# Editing a nanobody against a DUF2691 protein

A glutamate on an exposed strand, flanked by a phenylalanine and a tyrosine, marked this site on a DUF2691 domain-containing protein from Bacillaceae. The binder was a 120-residue nanobody. All structures and binding effects here were computed, so none should be taken as an experimental result.

Target sequence: MKRGVRFLIPDEKSSDQKMGDILQPIPCSWYKWDIGFTETYCYKENEITDDSIFGEQDVLDGNELKRLVNDQTYFAIFVELKAFPKIATVSDIVDYEDFVNSECEIVVLLIDCGYVDVYCKDIQLTEDVCHYAQQKGYTNIEYIDENDERTKMYVW

Starting nanobody: QVQLVESGGGLVQAGGSLRLSCAASGSIFSISNMGWYRQAPGKQREVVATSSSSGLILYADSVKGRFTISRDNDKNTVDLQMNNLKPEDTADYYCRAIDVGLWPFPGEYWGQGTQVTVSS

The two are predicted to dock like this:
Amino acid sequence: MKRGVRFLIPDEKSSDQKMGDILQPIPCSWYKWDIGFTETYCYKENEITDDSIFGEQDVLDGNELKRLVNDQTYFAIFVELKAFPKIATVSDIVDYEDFVNSECEIVVLLIDCGYVDVYCKDIQLTEDVCHYAQQKGYTNIEYIDENDERTKMYVW
Amino acid sequence: QVQLVESGGGLVQAGGSLRLSCAASGSIFSISNMGWYRQAPGKQREVVATSSSSGLILYADSVKGRFTISRDNDKNTVDLQMNNLKPEDTADYYCRAIDVGLWPFPGEYWGQGTQVTVSS
Repeated sequence: MKRGVRFLIPDEKSSDQKMGDILQPIPCSWYKWDIGFTETYCYKENEITDDSIFGEQDVLDGNELKRLVNDQTYFAIFVELKAFPKIATVSDIVDYEDFVNSECEIVVLLIDCGYVDVYCKDIQLTEDVCHYAQQKGYTNIEYIDENDERTKMYVW
Repeated sequence: QVQLVESGGGLVQAGGSLRLSCAASGSIFSISNMGWYRQAPGKQREVVATSSSSGLILYADSVKGRFTISRDNDKNTVDLQMNNLKPEDTADYYCRAIDVGLWPFPGEYWGQGTQVTVSS
């Protein structure tokens, strides 16, 4: 069972790694987005800062999410985004079982500057993201399935 | 529970050099980013330099060419070589690490800091 898709963004020649490119195949405007932990470094007045590109907001409308990731210059190290239907109550999601049992439809993780996991309940969206990654020239593209160790409980 | 221990701070004359070291220990899963931040009295904390495990290195513009960050992924250490120090580099310097091996709960860890004073 396909739980999502993961890939690596290989272009180290560009210092700008835009979440907007990652989000392009995703219908962000259909959802509100719970902003998880983020680590970004952006320019303000010619200085690099560790202020979040999302500001202090915990939940963003999908159009605002797209504006923020497209309209700023930044480096992204870690970004966690969780999509909920606009009328849903945002809930805490701590593992894959929580995701499945919640109203959350999509989880996007950018990890370590270039590894991306996209978990989708919609199988067609999973396929669309996979095809987009191929067309974009991303590498290490693979489906996430029920045997994936990252979606099981982590052992301390 | 990751612990960060900084060392190497002190008093130095302008134009001098110091090397800061930071070591991560404890229950470490996978550290993605380590770096140095500083806070001068009465000012907000600011990023100085960071190094990701994948090789991305960032410097504040004010320290480029003078400071060099280096990282040992096997030892989970990060060092900051600070050359040509200026009085405006005077601050408490903090090590920071992000442990991201656990979905969806990254751990953010800070050291207690080490003081750097640069006299004119």

Numbering runs sequentially along each chain, rather than by an antibody scheme. At the start, that glutamate, the target's E39, paired with the binder's R96 and N33. The binder's CDR2 lay near the target's D112 and C113, while CDR3 reached across F37 and F78 toward Y96 and Y119. Each variant was made from the running best and compared with it.

## R96L and L102F

Together, R96L and L102F lowered predicted affinity sharply. The binder's R96 had formed a salt bridge with the target's E39 and a hydrogen bond to Y41, while L102 rested against the target's W156. The variant had no reliable pose. Leucine cannot make arginine's polar bonds, a plausible cause, but neither edit was tested alone.

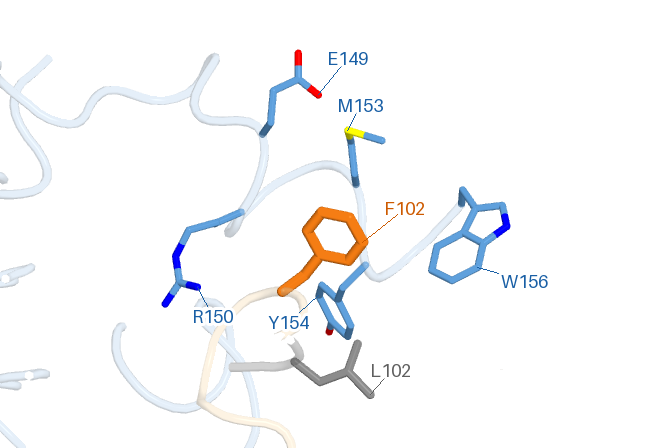
L102F near the target's E149, R150, M153, Y154 and W156, with the old side chain gray, the new one orange and target residues blue. Here and below, any dashes link polar atoms that lie close in one sampled model; only those that persist from model to model count as bonds in the text.

## Y59D

Relative to the running best, Y59D left the modelled interaction about as strong. Tyrosine and aspartate alike only grazed the target's I48, suggesting that this CDR2 side chain mattered little. The starting design stayed in place.

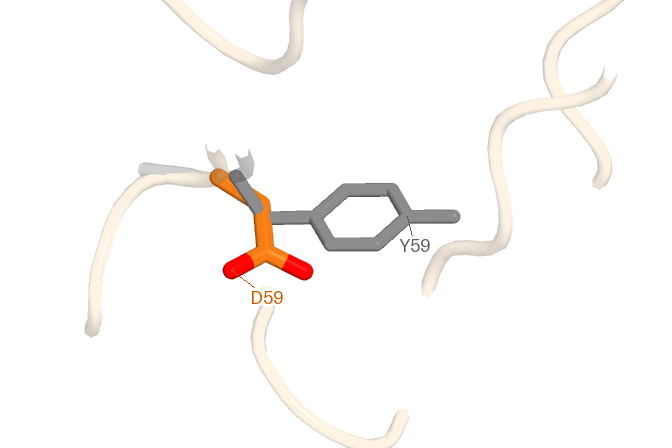
Y59D, with no target residue close enough to be drawn.

## L102W

Checked in silico, L102W looked like an upgrade. Leucine had touched the target's W156, whereas tryptophan lay against Y154 and V155. The binder's W103 also gained contact with the target's F99, and L58 with I48. The broad indole ring probably suited the target's hydrophobic tail. This edit was carried forward.

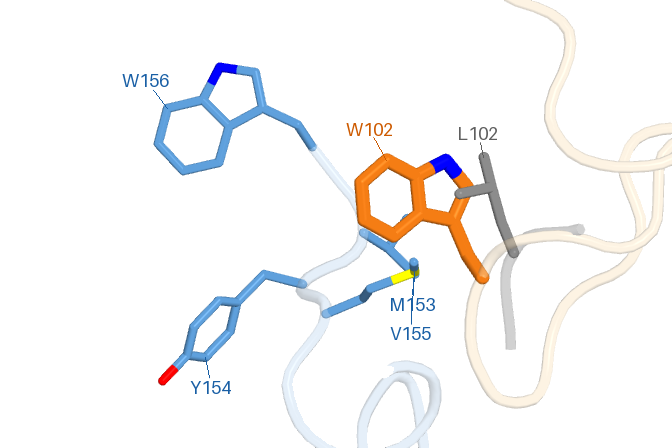
L102W beside the target's M153, Y154, V155 and W156.

## G101T and P104G

As far as predicted binding went, G101T with P104G was detrimental. The binder's G101 had brushed the target's R150, but threonine found no lasting partner. P104 had leaned on the target's E80 and V94, while glycine only skimmed E80. Lost packing or altered CDR3 flexibility could have been responsible, and both edits were dropped.

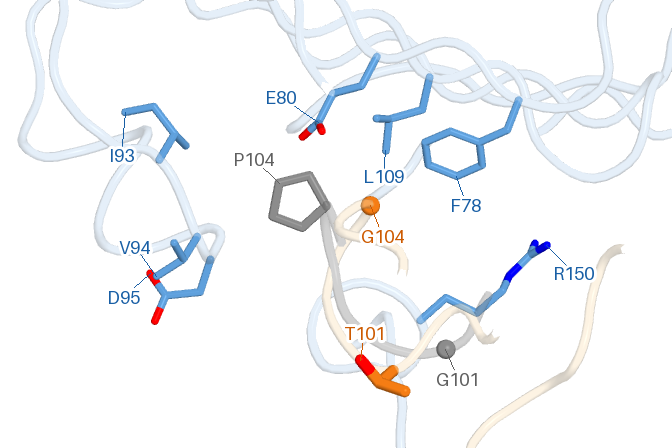
P104G and G101T with the target's F78, E80, I93, V94, D95, L109 and R150.

## W103V

On a quick computational pass, W103V seemed binding-neutral. The binder's W103 had occupied a pocket lined by the target's I93, D95, Y96, F99, V107, L109 and Y119, whereas valine merely grazed Y154. Framework residues gained contact with the target's T49 and D50, but the contacts did not really explain so small a cost. Tryptophan stayed.

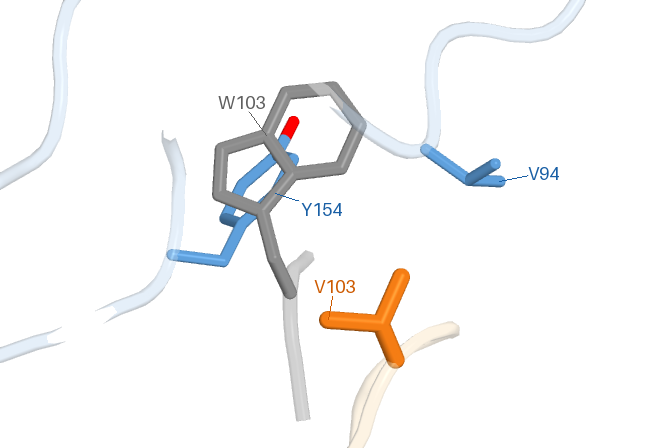
W103V near the target's V94 and Y154, with the old binder laid onto the new pose.

## W102G

The edit W102G lowered computed affinity. Glycine kept no stable contact where tryptophan had met the target's Y154 and V155, and the binder's W103 lost touch with the target's I93 and F99. The ring at 102 may therefore have helped seat its neighbor, and it was retained.

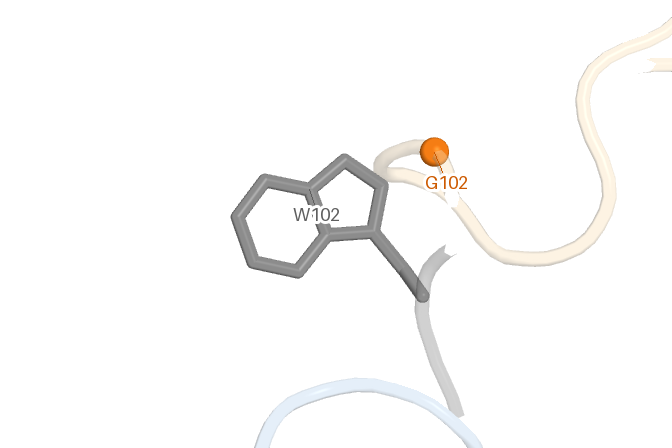
W102G, with the old binder laid onto the new pose and no target residue close enough to be drawn.

## L58I and R96Y

Against the running best, L58I with R96Y made the predicted interaction neither stronger nor weaker. Isoleucine kept leucine's contacts with the target's Y41, I48 and F75. Tyrosine replaced the salt bridge to the target's E39 with a hydrogen bond and packing, suggesting that a neutral donor could serve there. Neither edit was kept.

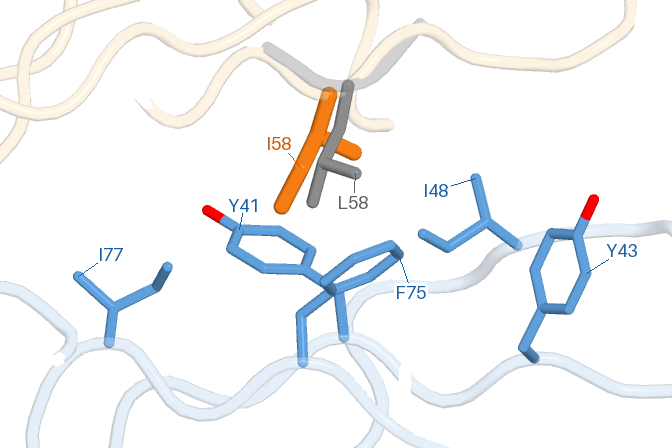
L58I among the target's Y41, Y43, I48, F75 and I77.

## S54D and W102N

In silico, S54D with W102N looked like a downgrade. The binder's S54 had made a backbone hydrogen bond to the target's K13; aspartate touched C113 but brought its negative charge close to D11. Asparagine at 102 gave up tryptophan's hold on the target's Y154 and V155, just brushing Y154. Repulsion and lost packing were both plausible costs, and the pair was discarded.

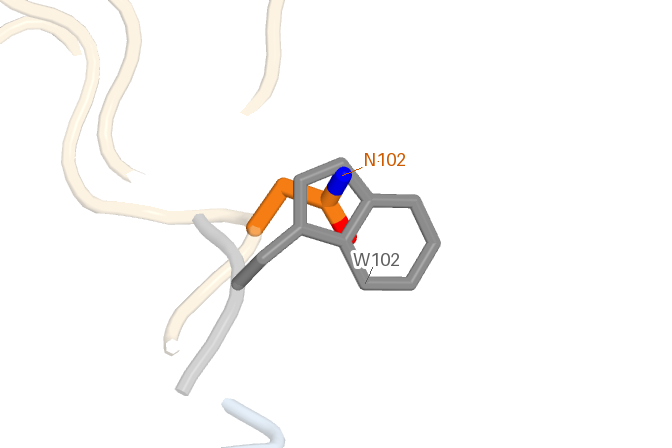
W102N, with the old binder laid onto the new pose and no target residue close enough to be drawn.

## W103Y and F105L

For modelled binding, W103Y with F105L was roughly neutral. Tyrosine met the target's V94 instead of filling tryptophan's pocket, and position 105 moved from the target's V94 and V155 to Y154 and W156. The binder's V100 also reached W156, so the loop may have found a comparable alternative fit. The running best was unchanged.

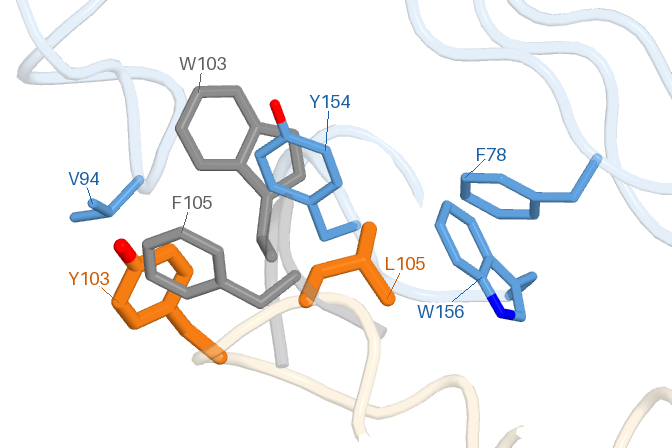
W103Y and F105L near the target's F78, V94, Y154 and W156, with the old binder laid onto the new pose.

## P104Q and P106L

The pair P104Q and P106L seemed to help predicted binding. The prolines had rested on the target's E80 and V94, and on F37 and F78, respectively. Glutamine instead met the target's M153, which leucine only grazed, and the binder's S54 gained hydrogen bonds to the target's D112. Removing rigid prolines may have let CDR3 settle better. Both edits were carried forward.

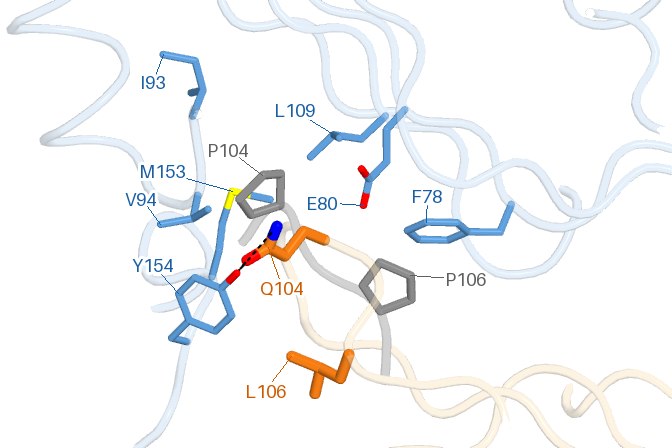
P104Q and P106L with the target's F78, E80, I93, V94, L109, M153 and Y154.

## W103M

Introducing W103M cut predicted affinity sharply. In the new running best, the binder's W103 filled its pocket more extensively and hydrogen-bonded to the target's Y119. Methionine stayed in the pocket but lost that bond, along with the target's I93, V94, F99 and T151. Since valine had been tolerated earlier, the need for tryptophan probably depended on the edited loop. Tryptophan was kept.

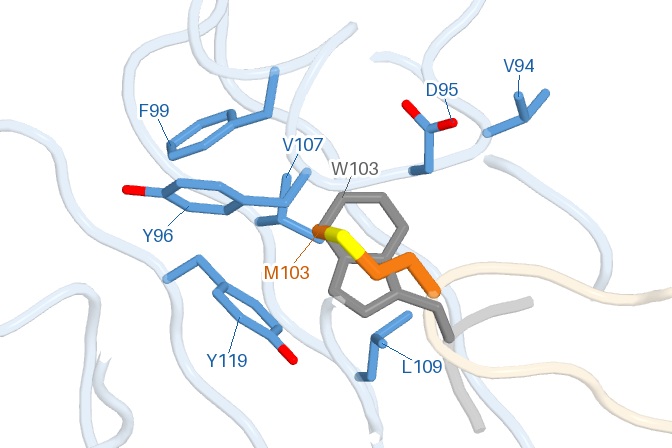
W103M among the target's V94, D95, Y96, F99, V107, L109 and Y119.

## W103L

Compared with the running best, W103L weakened the modelled interaction. Of tryptophan's partners, leucine kept only the target's D95, V107 and Y119, without the hydrogen bond. It too apparently underfilled the pocket and was dropped, although the contacts did not explain why it cost less than methionine.

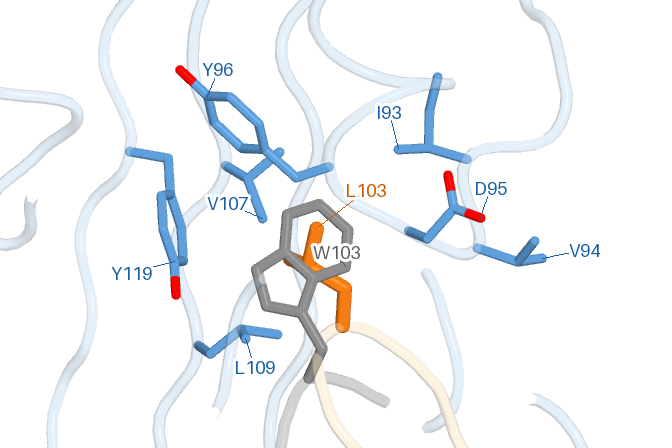
W103L among the target's I93, V94, D95, Y96, V107, L109 and Y119.

## L58R and W102N

When modelled, L58R with W102N looked like a large downgrade. Arginine kept the target's F75 but lost Y41 and I48, a greasy patch probably ill suited to a charge. Asparagine traded tryptophan's contact, by then with the target's R150, for a hydrogen bond to the K152 backbone. The binder's N33 and Y37 also lost bonds to the target's Y41 and D50, respectively. The blame could not be divided, and neither edit survived.

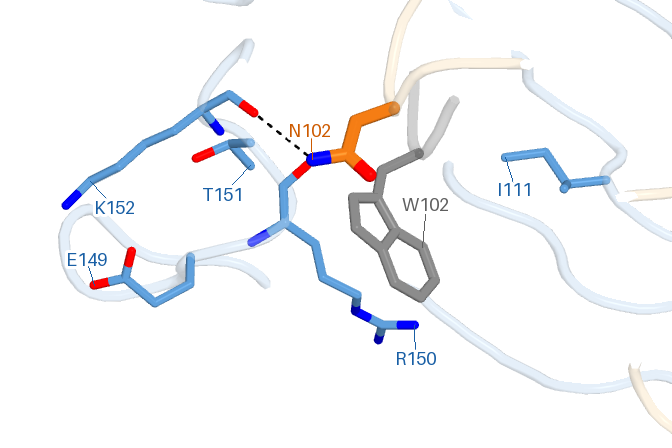
W102N near the target's I111, E149, R150, T151 and K152.

## N33L

In terms of predicted binding, N33L was strongly detrimental. This CDR1 asparagine had hydrogen-bonded to the target's E39 and Y41 while touching I77. Leucine, similar in size, still touched E39 and I77 but could make neither bond. It likely crowded a carboxylate without offering it a partner, and asparagine stayed.

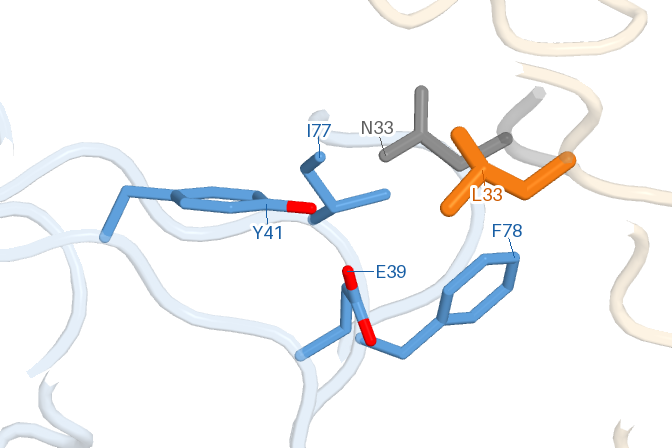
N33L beside the target's E39, Y41, I77 and F78.

## W102G and F105Y

Combining W102G and F105Y seemed to hurt computed binding. Glycine replaced the ring's packing against the target's R150 with a backbone hydrogen bond. Tyrosine at 105 kept the target's F37 but lost F78 and a backbone bond to E80. The earlier W102G result made glycine a suspect, though tyrosine's share remained unknown. Both were dropped.

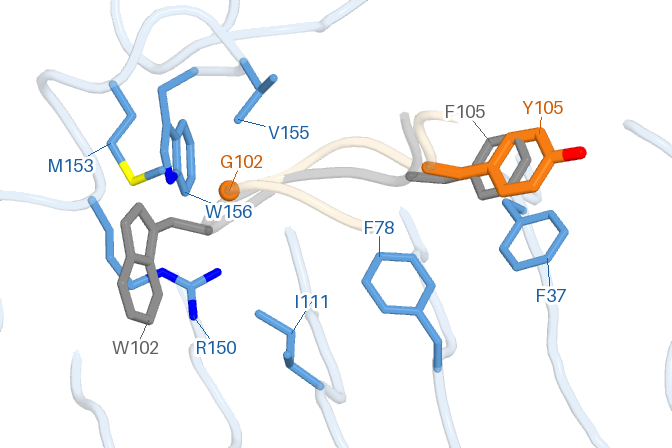
W102G and F105Y with the target's F37, F78, I111, R150, M153, V155 and W156.

## S52Q

The edit S52Q lowered modelled affinity greatly. Serine had only skirted the target's D112 and C113, whereas glutamine pressed against I77 and C113. Meanwhile the binder's N33 lost the target's I77, and its Y37 lost D50. The longer side chain may have wedged the surfaces apart, and serine was retained.

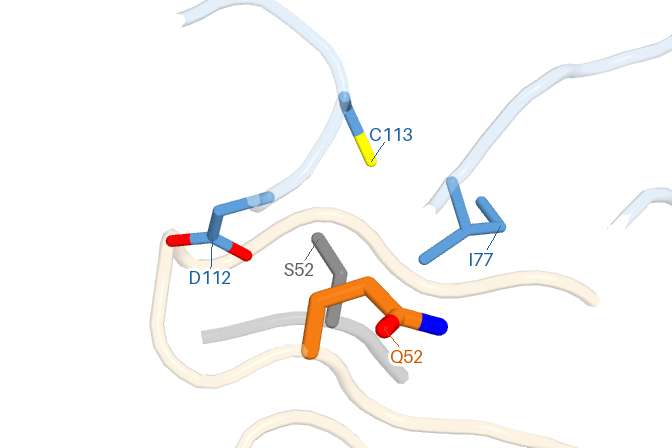
S52Q beside the target's I77, D112 and C113.

## S53K

Relative to the running best, S53K strengthened the predicted interaction. Serine's hydrogen bond to the target's D112 gave way to one from the lysine backbone, with no salt bridge. In CDR3, W102 gained the target's E149, and W103 bonded to the R150 backbone while losing L109. General attraction to an acidic surface may have helped, though the local contacts did not settle the cause. The edit was carried forward.

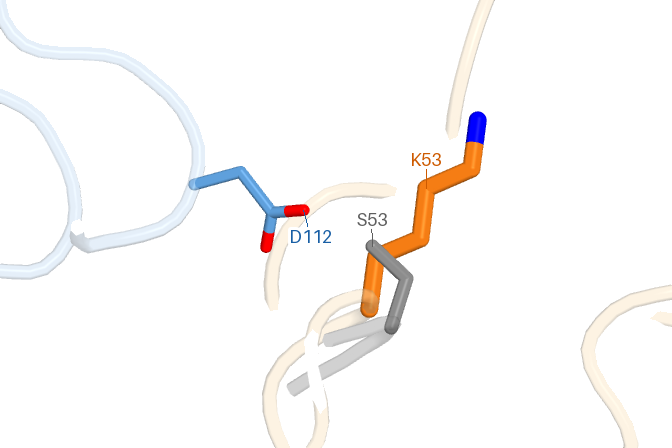
S53K beside the target's D112.

## Q104P

Checked computationally, Q104P looked like a downgrade. Both side chains touched the target's V94, but with proline the binder's Y37 and S54 lost hydrogen bonds to the target's D50 and D112, respectively, and W102 lost E149. Proline's constrained backbone probably shifted the fit. This reversal supported keeping glutamine, while leaving the contribution of P106L unresolved.

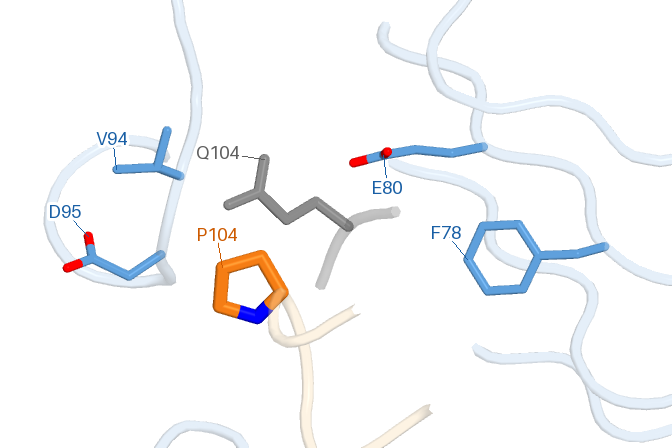
Q104P near the target's F78, E80, V94 and D95.

## What the predictions favor

The best design carried S53K, L102W, P104Q and P106L. Its predicted binding was far better than that of the start, and its interface was modelled with confidence.

Final nanobody: QVQLVESGGGLVQAGGSLRLSCAASGSIFSISNMGWYRQAPGKQREVVATSSKSGLILYADSVKGRFTISRDNDKNTVDLQMNNLKPEDTADYYCRAIDVGWWQFLGEYWGQGTQVTVSS

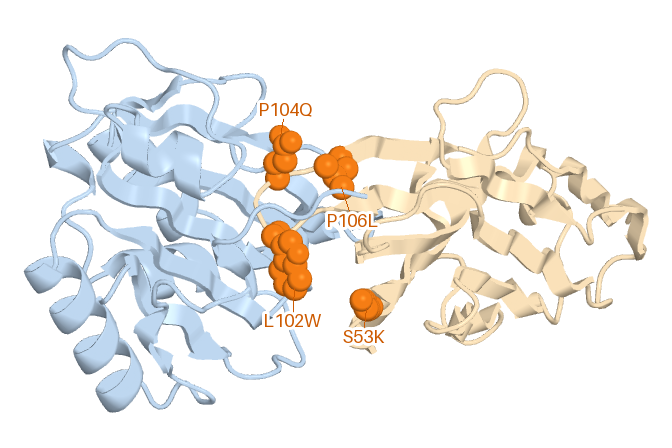
The final complex, with the target pale blue, the binder pale orange and side chains that differ from the start as orange spheres.

The predictions favor hydrogen-bonding partners for the target's E39 and Y41, supplied by the binder's N33 and R96, with framework Y37 bridging the target's Y41 and D50. Tyrosine at 96 was tolerated alongside L58I. In CDR2, they favor a small residue at 52, lysine at 53, serine at 54 bonding to the target's D112, and an aliphatic side chain at 58 against the target's Y41, I48 and F75.

In CDR3, they favor tryptophan at 102, beside the target's E149 and R150, and glutamine over proline at 104. In that edited loop, they also favor tryptophan at 103, in the pocket around the target's Y96, F99 and Y119. The binder's I98, V100 and F105 covered the target's F37 and F78.

The clearest things to avoid are leucine at 33, added bulk at 52, glycine at 102 and, once the prolines are gone, smaller hydrophobic residues at 103. Aspartate at 54, arginine at 58 and leucine at 96 are also suspect, although each appeared only alongside another edit.